Client: An exposed tryptophan sits at one edge of the site on my target, a fibronectin type III domain-containing protein from Bacillus.

The target sequence is: MKSKAVEFVTPPKAPENFQYQDLKNKSVKLTWDTVSGAQKYRVYRFSVKIAEVSNPSWSTTYLTPGTAYNFFVTAVGEGGESKQSNWIYFTAPKE

My starting antibody Fv is: VH: QVQLVQSGAEVKKPGSSVKVSCKASGGTSKDHADSWVRQAPGQGLEWMGSIFHIIGLVNYAQKFQGRVTITADESTSTAYMELSSLRSEDTAVYYCARYEPGNDQHWGQGTLVTVSS VL: DIQMTQSPSSVSASVGDRVTITCRASQGIDRFLNWYQQKPGKAPKLLIYAASSLESGVPSRFSGSGSGTDFTLTISSLQPEDFATYYCQQILTGSTFGQGTKVEIK

Predicted starting complex, target first:
Amino acid sequence: MKSKAVEFVTPPKAPENFQYQDLKNKSVKLTWDTVSGAQKYRVYRFSVKIAEVSNPSWSTTYLTPGTAYNFFVTAVGEGGESKQSNWIYFTAPKE
Amino acid sequence: QVQLVQSGAEVKKPGSSVKVSCKASGGTSKDHADSWVRQAPGQGLEWMGSIFHIIGLVNYAQKFQGRVTITADESTSTAYMELSSLRSEDTAVYYCARYEPGNDQHWGQGTLVTVSS
Amino acid sequence: DIQMTQSPSSVSASVGDRVTITCRASQGIDRFLNWYQQKPGKAPKLLIYAASSLESGVPSRFSGSGSGTDFTLTISSLQPEDFATYYCQQILTGSTFGQGTKVEIK
């Protein structure tokens, strides 16, 4: 048995620069910065997990026009799940 | 682990209101959503609305808009659902469900509300 | 509102059978779809999120597929404990459940 202290693996840092772009009435693209130590990212809407992705982006063409959306993301690595990113919030245009 | 305990069964008259509580224990964060789902005897699940605590947003199913009010008291870790102008077709089991990042989804035990004259 | 239509309404099957349940959305919902199992007298239990992702602790005989409007829940080898009613749920705008599919063991 080694006498050295056991090194704990910690979760990755929370994703930064989480933002939306190319917002249209039915589509949007979400992007964030790559997180060191992340094996995947989780996308949450209203705190409900809606996707897991390996790249620091997610997009959809299935927004409902006129509907309000919010999201945050987390990074998942060997040490578990990070704290949540900043929240983003937008209303899909009607047109 | 989060546990959700709901208030007890109620018998109500048509035209009255009911307020069901859902108290969380073991919860660790204010960054969660609580949803209310009902199920009439022998029927399927029906979403009523959700409260999103961090931004204070409440989203209601259109069917219940104007009759349902969803609130929360963060100091007691308790969510509430109030349904007004009760009718016999509102007889159902009412569930609360919680979504927390990094945790499994959790459901309360259900609250039977019976509306009869 | 987005309607969710499940089929079949019920199925009677033997232990070991492959069971397939479908769910159709009235408009595209991407992968904003969950599957639930509910046993009599109990609250629903999440099985599948994001159309195809297995929730922690759920047996691997359960799988989900689909995107857009057509979705499938598959039980590859039915077990006695799988007697239950199954629901799909869209979470794109508000939420809507399918009407349920009752799975009965012969």

Consultant: Every structure and binding effect here is a model's educated guess, not a measurement. H: and L: mark the antibody's heavy and light chains, each numbered sequentially; unprefixed residues are the target's. The parent is the best design so far.

Client: Does H:N59A with L:G28F make the binder stick better? H:Asn59 only grazes Phe46, and L:Gly28 grazes Tyr62.

Consultant: No, predicted binding worsens. The mutant has no reliable pose, and such faint contacts don't explain why.

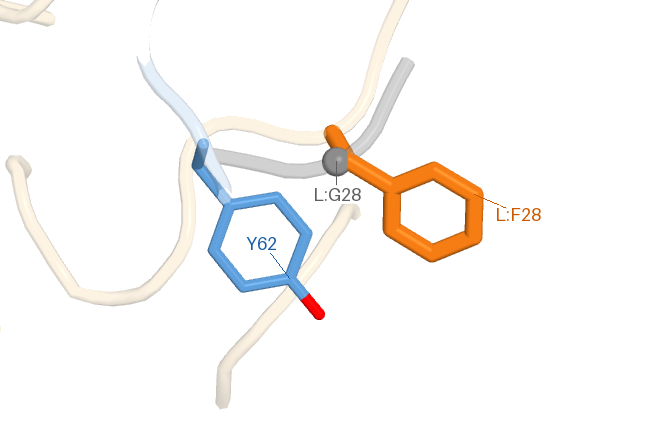
L:G28F is shown near Tyr62, with the old residue gray, the new one orange and the target's residues blue. In every panel, a dashed line is a polar contact in that particular model; the discussion ignores those that don't recur across predictions.

Client: H:Pro101 rests against Tyr44 and Phe72, while L:Asp30 hydrogen-bonds to Thr60 and leans on Tyr62. Does H:P101S with L:D30E hold on more tightly?

Consultant: Seemingly not; its modelled grip loosens, and its placement is uncertain. Serine may be too polar for that aromatic patch, or glutamate too long.

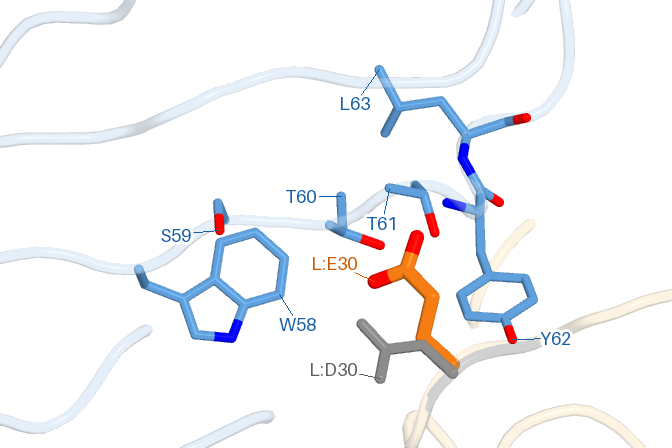
L:D30E is overlaid on the parent's pose beside Thr60 and Tyr62.

Client: Is H:I54D with L:D30N better, worse or a tie? H:Ile54 lies against Trp87, and L:Asp30 meets Thr60 and Tyr62.

Consultant: Worse, by prediction, with no dependable pose. A charge against tryptophan could be costly, though removing the light-chain charge might also matter.

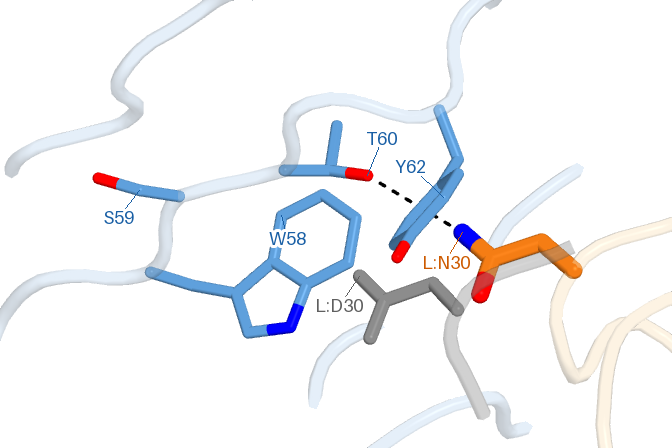
L:D30N appears beside Thr60 and Tyr62.

Client: Does L:D30R with L:F32L improve binding? Besides that same aspartate, it replaces a ring touching Ile50 and Trp58.

Consultant: No, expected binding is weaker, and no convincing complex emerges. The bulky, oppositely charged arginine may fit poorly, but the changes aren't separated.

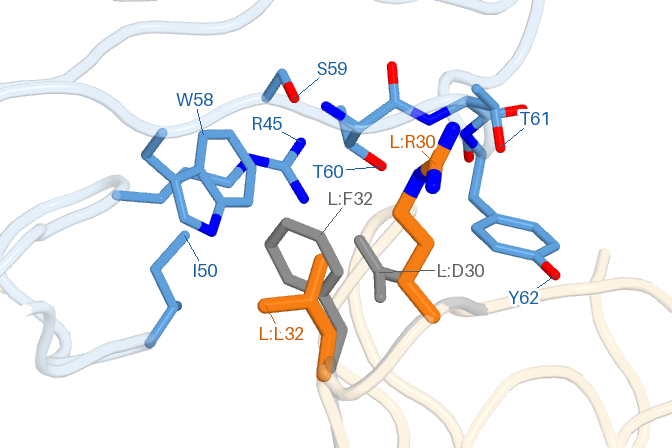
L:D30R and L:F32L are overlaid on the parent's pose near Ile50, Trp58 and Tyr62.

Client: The backbone of H:Gly102 hydrogen-bonds to Glu81. That of L:Leu92 bonds to Arg45, while its side chain meets Tyr62. Does H:G102P with L:L92Y grip harder?

Consultant: Seemingly not; the predicted hold weakens, without a clear pose. Proline restricts the backbone and lacks an amide hydrogen, which might disturb heavy CDR3.

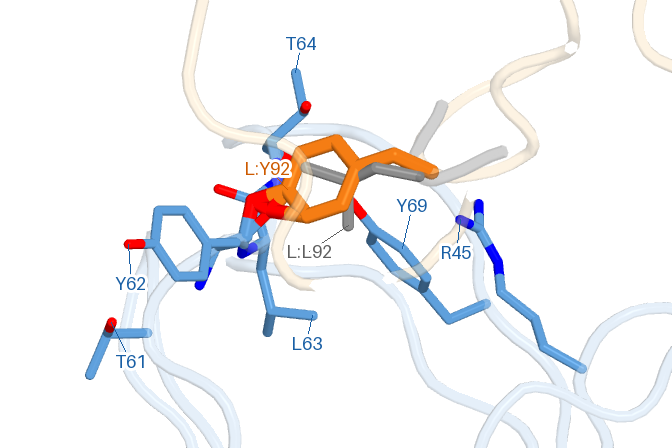
L:L92Y is shown near Arg45 and Tyr62.

Client: How would you tag H:I55F with H:P101V? H:Ile55 contacts Tyr89, and H:Pro101 contacts Tyr44 and Phe72.

Consultant: Far better in the prediction, so this becomes the parent. H:Phe55 reaches Asn70 and Trp87 as well as Tyr89, and H:Val101 keeps proline's partners. Hydrogen bonds appear from L:Tyr49 to Arg42 and L:Ser53 to Glu52, while L:Asp30 loses its bond to Thr60. Broader packing or a less constrained loop could be responsible; neither change gets sole credit.

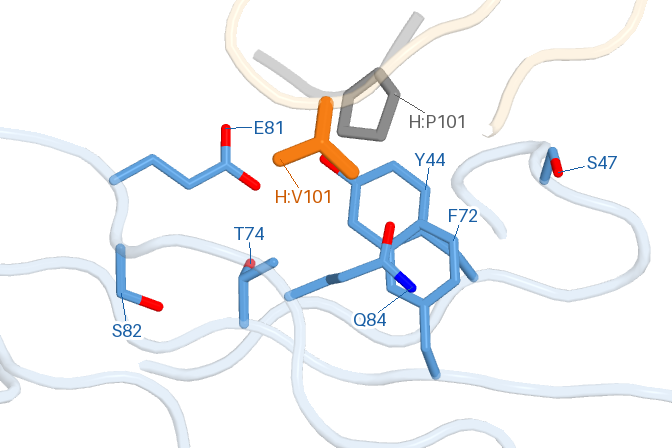
H:P101V appears beside Tyr44 and Phe72.

Client: On this new parent, does H:A33V with L:I29L stick better? H:Ala33 brushes Phe46 and Ser47, and L:Ile29 brushes Tyr62.

Consultant: No, computed binding is far worse, with no trustworthy pose. Altered branching might disturb either loop, but the contacts don't settle it.

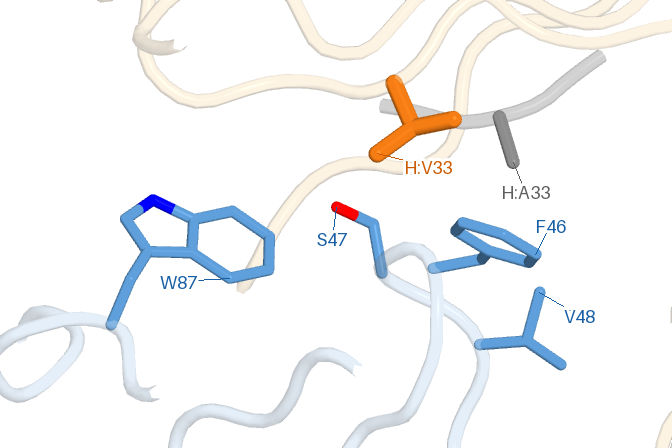
H:A33V is shown near Phe46, Ser47 and Val48.

Client: Does L:I29Y with L:Y49F hold more tightly? L:Ile29 skims Tyr62; the framework residue L:Tyr49 hydrogen-bonds to Arg42 and Glu52 and lies along Lys49.

Consultant: Seemingly not; its predicted grip loosens greatly. L:Tyr29 still hardly reaches Tyr62. L:Phe49 touches Lys49 and Glu52 but lacks the hydroxyl that made those bonds, a plausible cause. L:Ile91 also loses its backbone bond to Arg45.

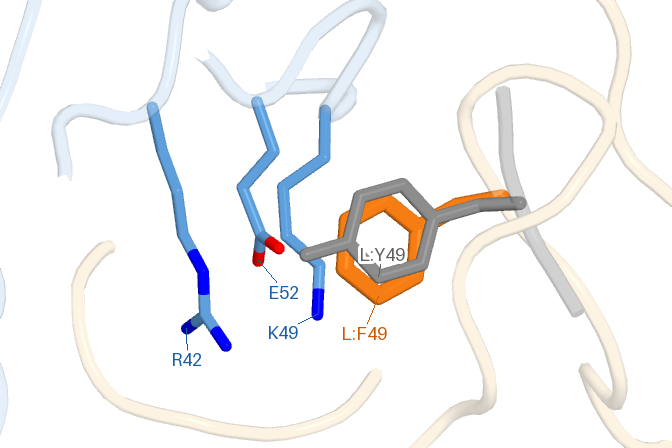
L:Y49F appears among Arg42, Lys49 and Glu52.

Client: Better, worse or tie for H:G102F with L:T93H? H:Gly102 now only skirts Glu81, as L:Thr93 does Thor64.

Consultant: Far worse, as modelled, and the binder's position is unresolved. The heavy loop may need glycine's small size or flexibility, which would also fit the earlier proline mutant.

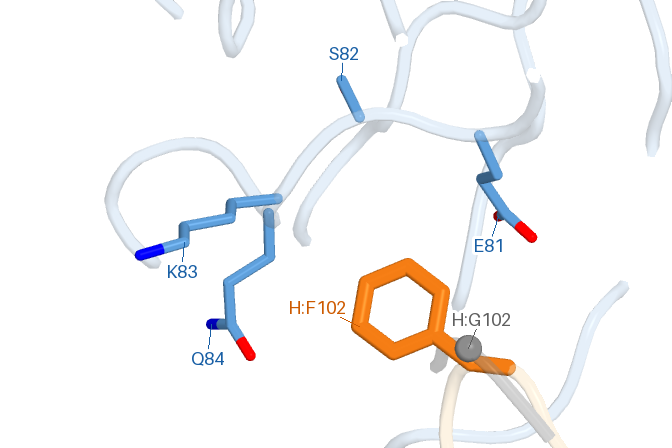
H:G102F is shown near Glu81 and Gln84.

Client: Does H:A33L with H:L57F help binding? H:Ala33 scarcely meets Phe46 and Ser47, and H:Leu57 just reaches Asn70.

Consultant: Yes, predicted binding improves, and both changes carry forward. H:Leu33 settles against Val48 and H:Phe57 against Phe46, probably covering more hydrophobic surface. H:Asp31 gains a backbone bond to Ser47, although L:Ile91 loses its bond to Arg45. Leucine branches farther from the backbone than the earlier valine, so it may fit more easily.

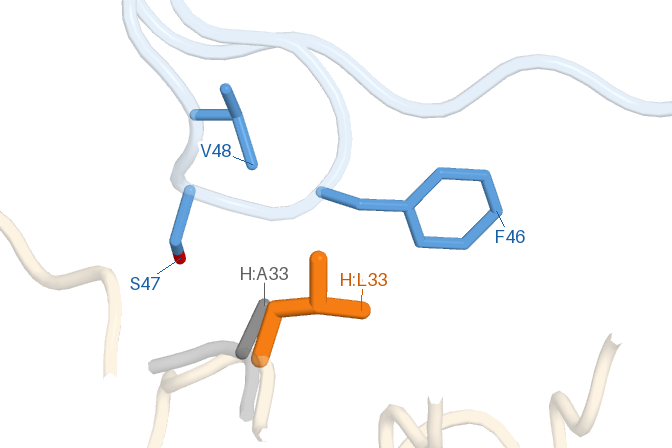
H:A33L appears beside Phe46, Ser47 and Val48.

Client: H:Phe55 now lies against Asn70 and Trp87, while L:Ile91 grazes Val48, Lys49 and Ile50. Does H:F55H with L:I91V tighten the hold?

Consultant: Seemingly not; the computed hold is far weaker. H:His55 touches Asn70 and Tyr89 but leaves Trp87, and hydrogen bonds from H:Asp31 to Gln84 and L:Ser53 to Glu52 disappear. L:Val91 restores the Arg45 bond, apparently not enough. Histidine may be too polar for this patch.

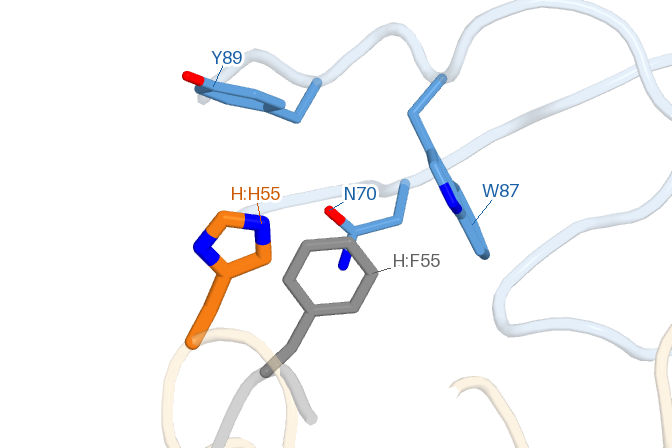
H:F55H is shown with Asn70, Trp87 and Tyr89.

Client: Which tag suits H:Y99F with L:E55R? H:Tyr99 rests on Val48, and L:Glu55 forms a salt bridge with Lys49.

Consultant: Worse, by prediction. H:Phe99 keeps the Val48 contact, but L:Arg55 finds no stable partner, and L:Ser53 lets go of Glu52. Placing a positive charge near Lys49 is the likelier culprit.

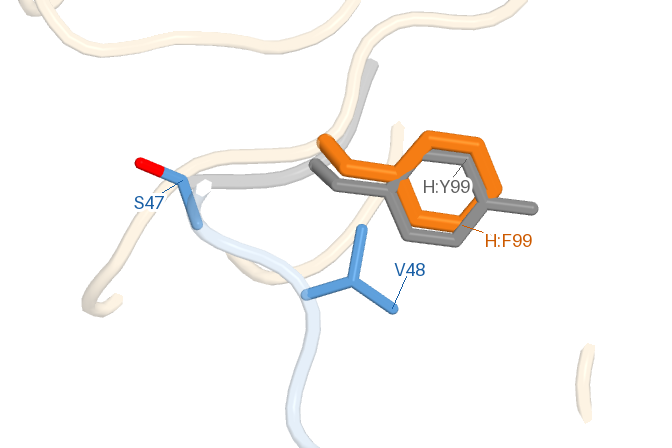
H:Y99F appears beside Ser47 and Val48.

Client: Does H:F55Y with H:V101R stick better? H:Phe55 meets Asn70 and Trp87, and H:Val101 meets Tyr44 and Phe72.

Consultant: No, expected binding falls sharply, leaving no credible pose. Arginine may be too long and polar for valine's spot, though the added hydroxyl could contribute.

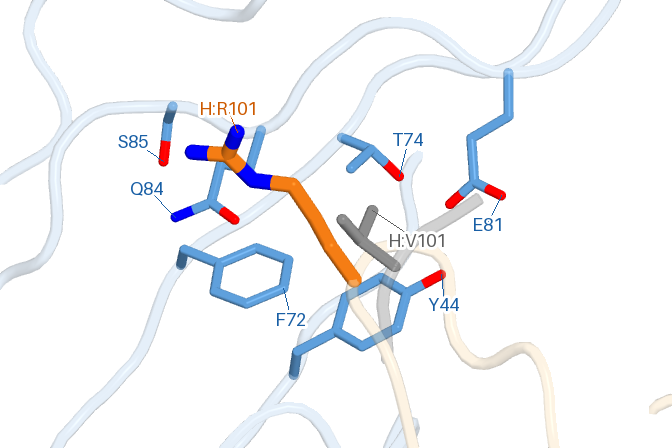
H:V101R is overlaid on the parent's pose near Tyr44, Phe72 and Glu81.

Client: Does L:Y49W with L:S53W grip more tightly? Both old residues hydrogen-bond to Glu52, and L:Tyr49 also bonds to Arg42 and touches Lys49.

Consultant: Seemingly not; its modelled grip loosens. L:Trp49 spreads over Arg42, Lys49, Ala51 and Glu52, and L:Trp53 touches Glu52, but those hydrogen bonds vanish. Bulk appears a poor substitute for polar pairing on this charged patch.

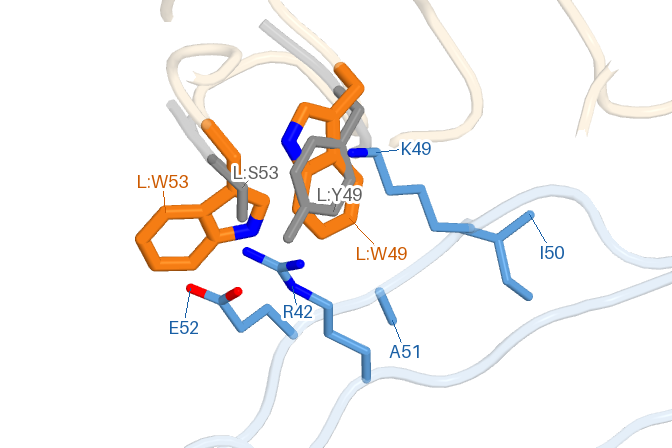
L:Y49W and L:S53W are shown with Arg42, Lys49 and Glu52.

Client: Better, worse or tie for H:F55I with L:F32L? H:Phe55 contacts Asn70 and Trp87, and L:Phe32 contacts Ile50 and Trp58.

Consultant: A predicted tie, so the parent stays. H:Ile55 lies against Trp87 and Tyr89, while L:Leu32 keeps only Ile50. H:Phe52 picks up Asn70 and H:Ile54 picks up Trp87, perhaps compensating. Both positions seem to tolerate smaller hydrophobic residues.

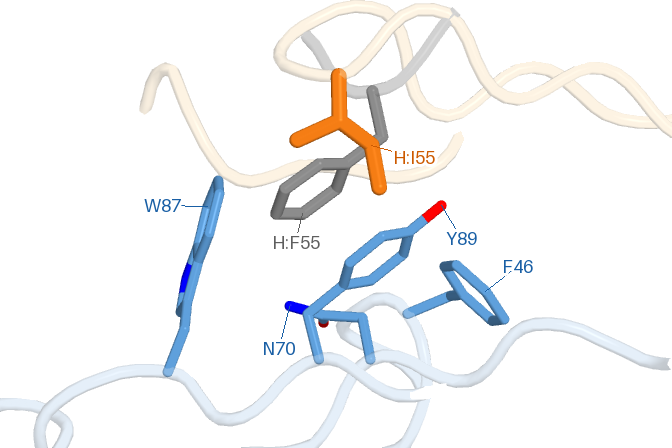
H:F55I appears with Asn70, Trp87 and Tyr89.

Client: Does H:V101W with L:T93Y improve binding? H:Val101 sits against Tyr44 and Phe72, and L:Thr93 brushes Thr64.

Consultant: No, predicted binding is far worse, with no settled pose. Tryptophan probably crowds the aromatic patch, although the tyrosine cannot be cleared.

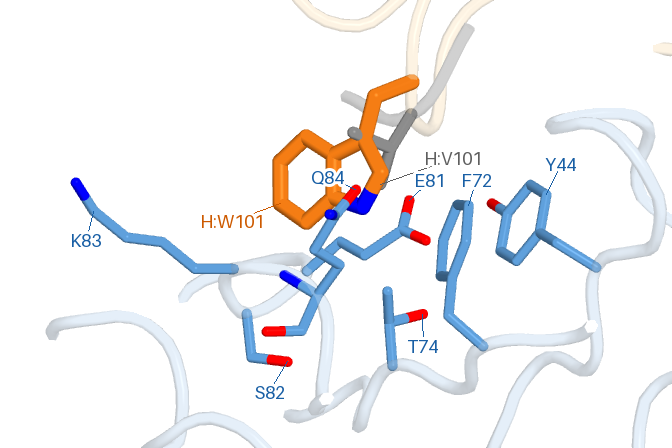
H:V101W is shown near Tyr44 and Phe72.

Client: Which design comes out best?

Consultant: The one carrying H:A33L, H:I55F, H:L57F and H:P101V. It is predicted to bind far better than the start, with a confidently modelled interface.

Its sequence is: VH: QVQLVQSGAEVKKPGSSVKVSCKASGGTSKDHLDSWVRQAPGQGLEWMGSIFHIFGFVNYAQKFQGRVTITADESTSTAYMELSSLRSEDTAVYYCARYEVGNDQHWGQGTLVTVSS VL: DIQMTQSPSSVSASVGDRVTITCRASQGIDRFLNWYQQKPGKAPKLLIYAASSLESGVPSRFSGSGSGTDFTLTISSLQPEDFATYYCQQILTGSTFGQGTKVEIK

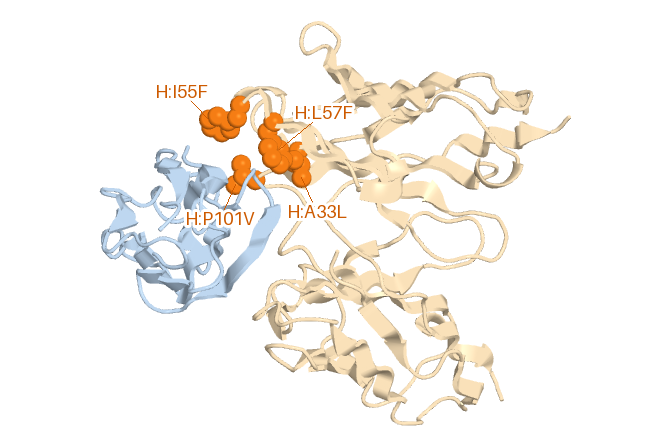
The whole final complex shows the target in pale blue, the binder in pale orange and the changed side chains as orange spheres.

Client: What does this target want from a binder?

Consultant: The predictions favor hydrophobic cover from the heavy chain: H:Leu33 and H:Tyr99 on Val48, H:Phe52 and H:Phe57 on Phe46, phenylalanine or perhaps isoleucine at H:55 against Trp87, and compact H:Val101 against Tyr44 and Phe72. H:Asp31 adds hydrogen bonds to Ser47, Gln84 and Trp87.

From the light chain, they favor polar partners for the charged patch: the L:Tyr49 hydroxyl for Arg42 and Glu52, small L:Ser53 for Glu52, and acidic L:Glu55 for Lys49. Nearby, a hydrophobic residue at L:32 covers Ile50, while L:Asp30 and L:Leu92 meet Tyr62.

They discourage large or polar residues at H:101, histidine at H:55, a positive charge at L:55, trading hydrogen bonds for bulk, and replacing H:Gly102 or L:Asp30. Because the changes come in pairs, each single-position preference remains an inference.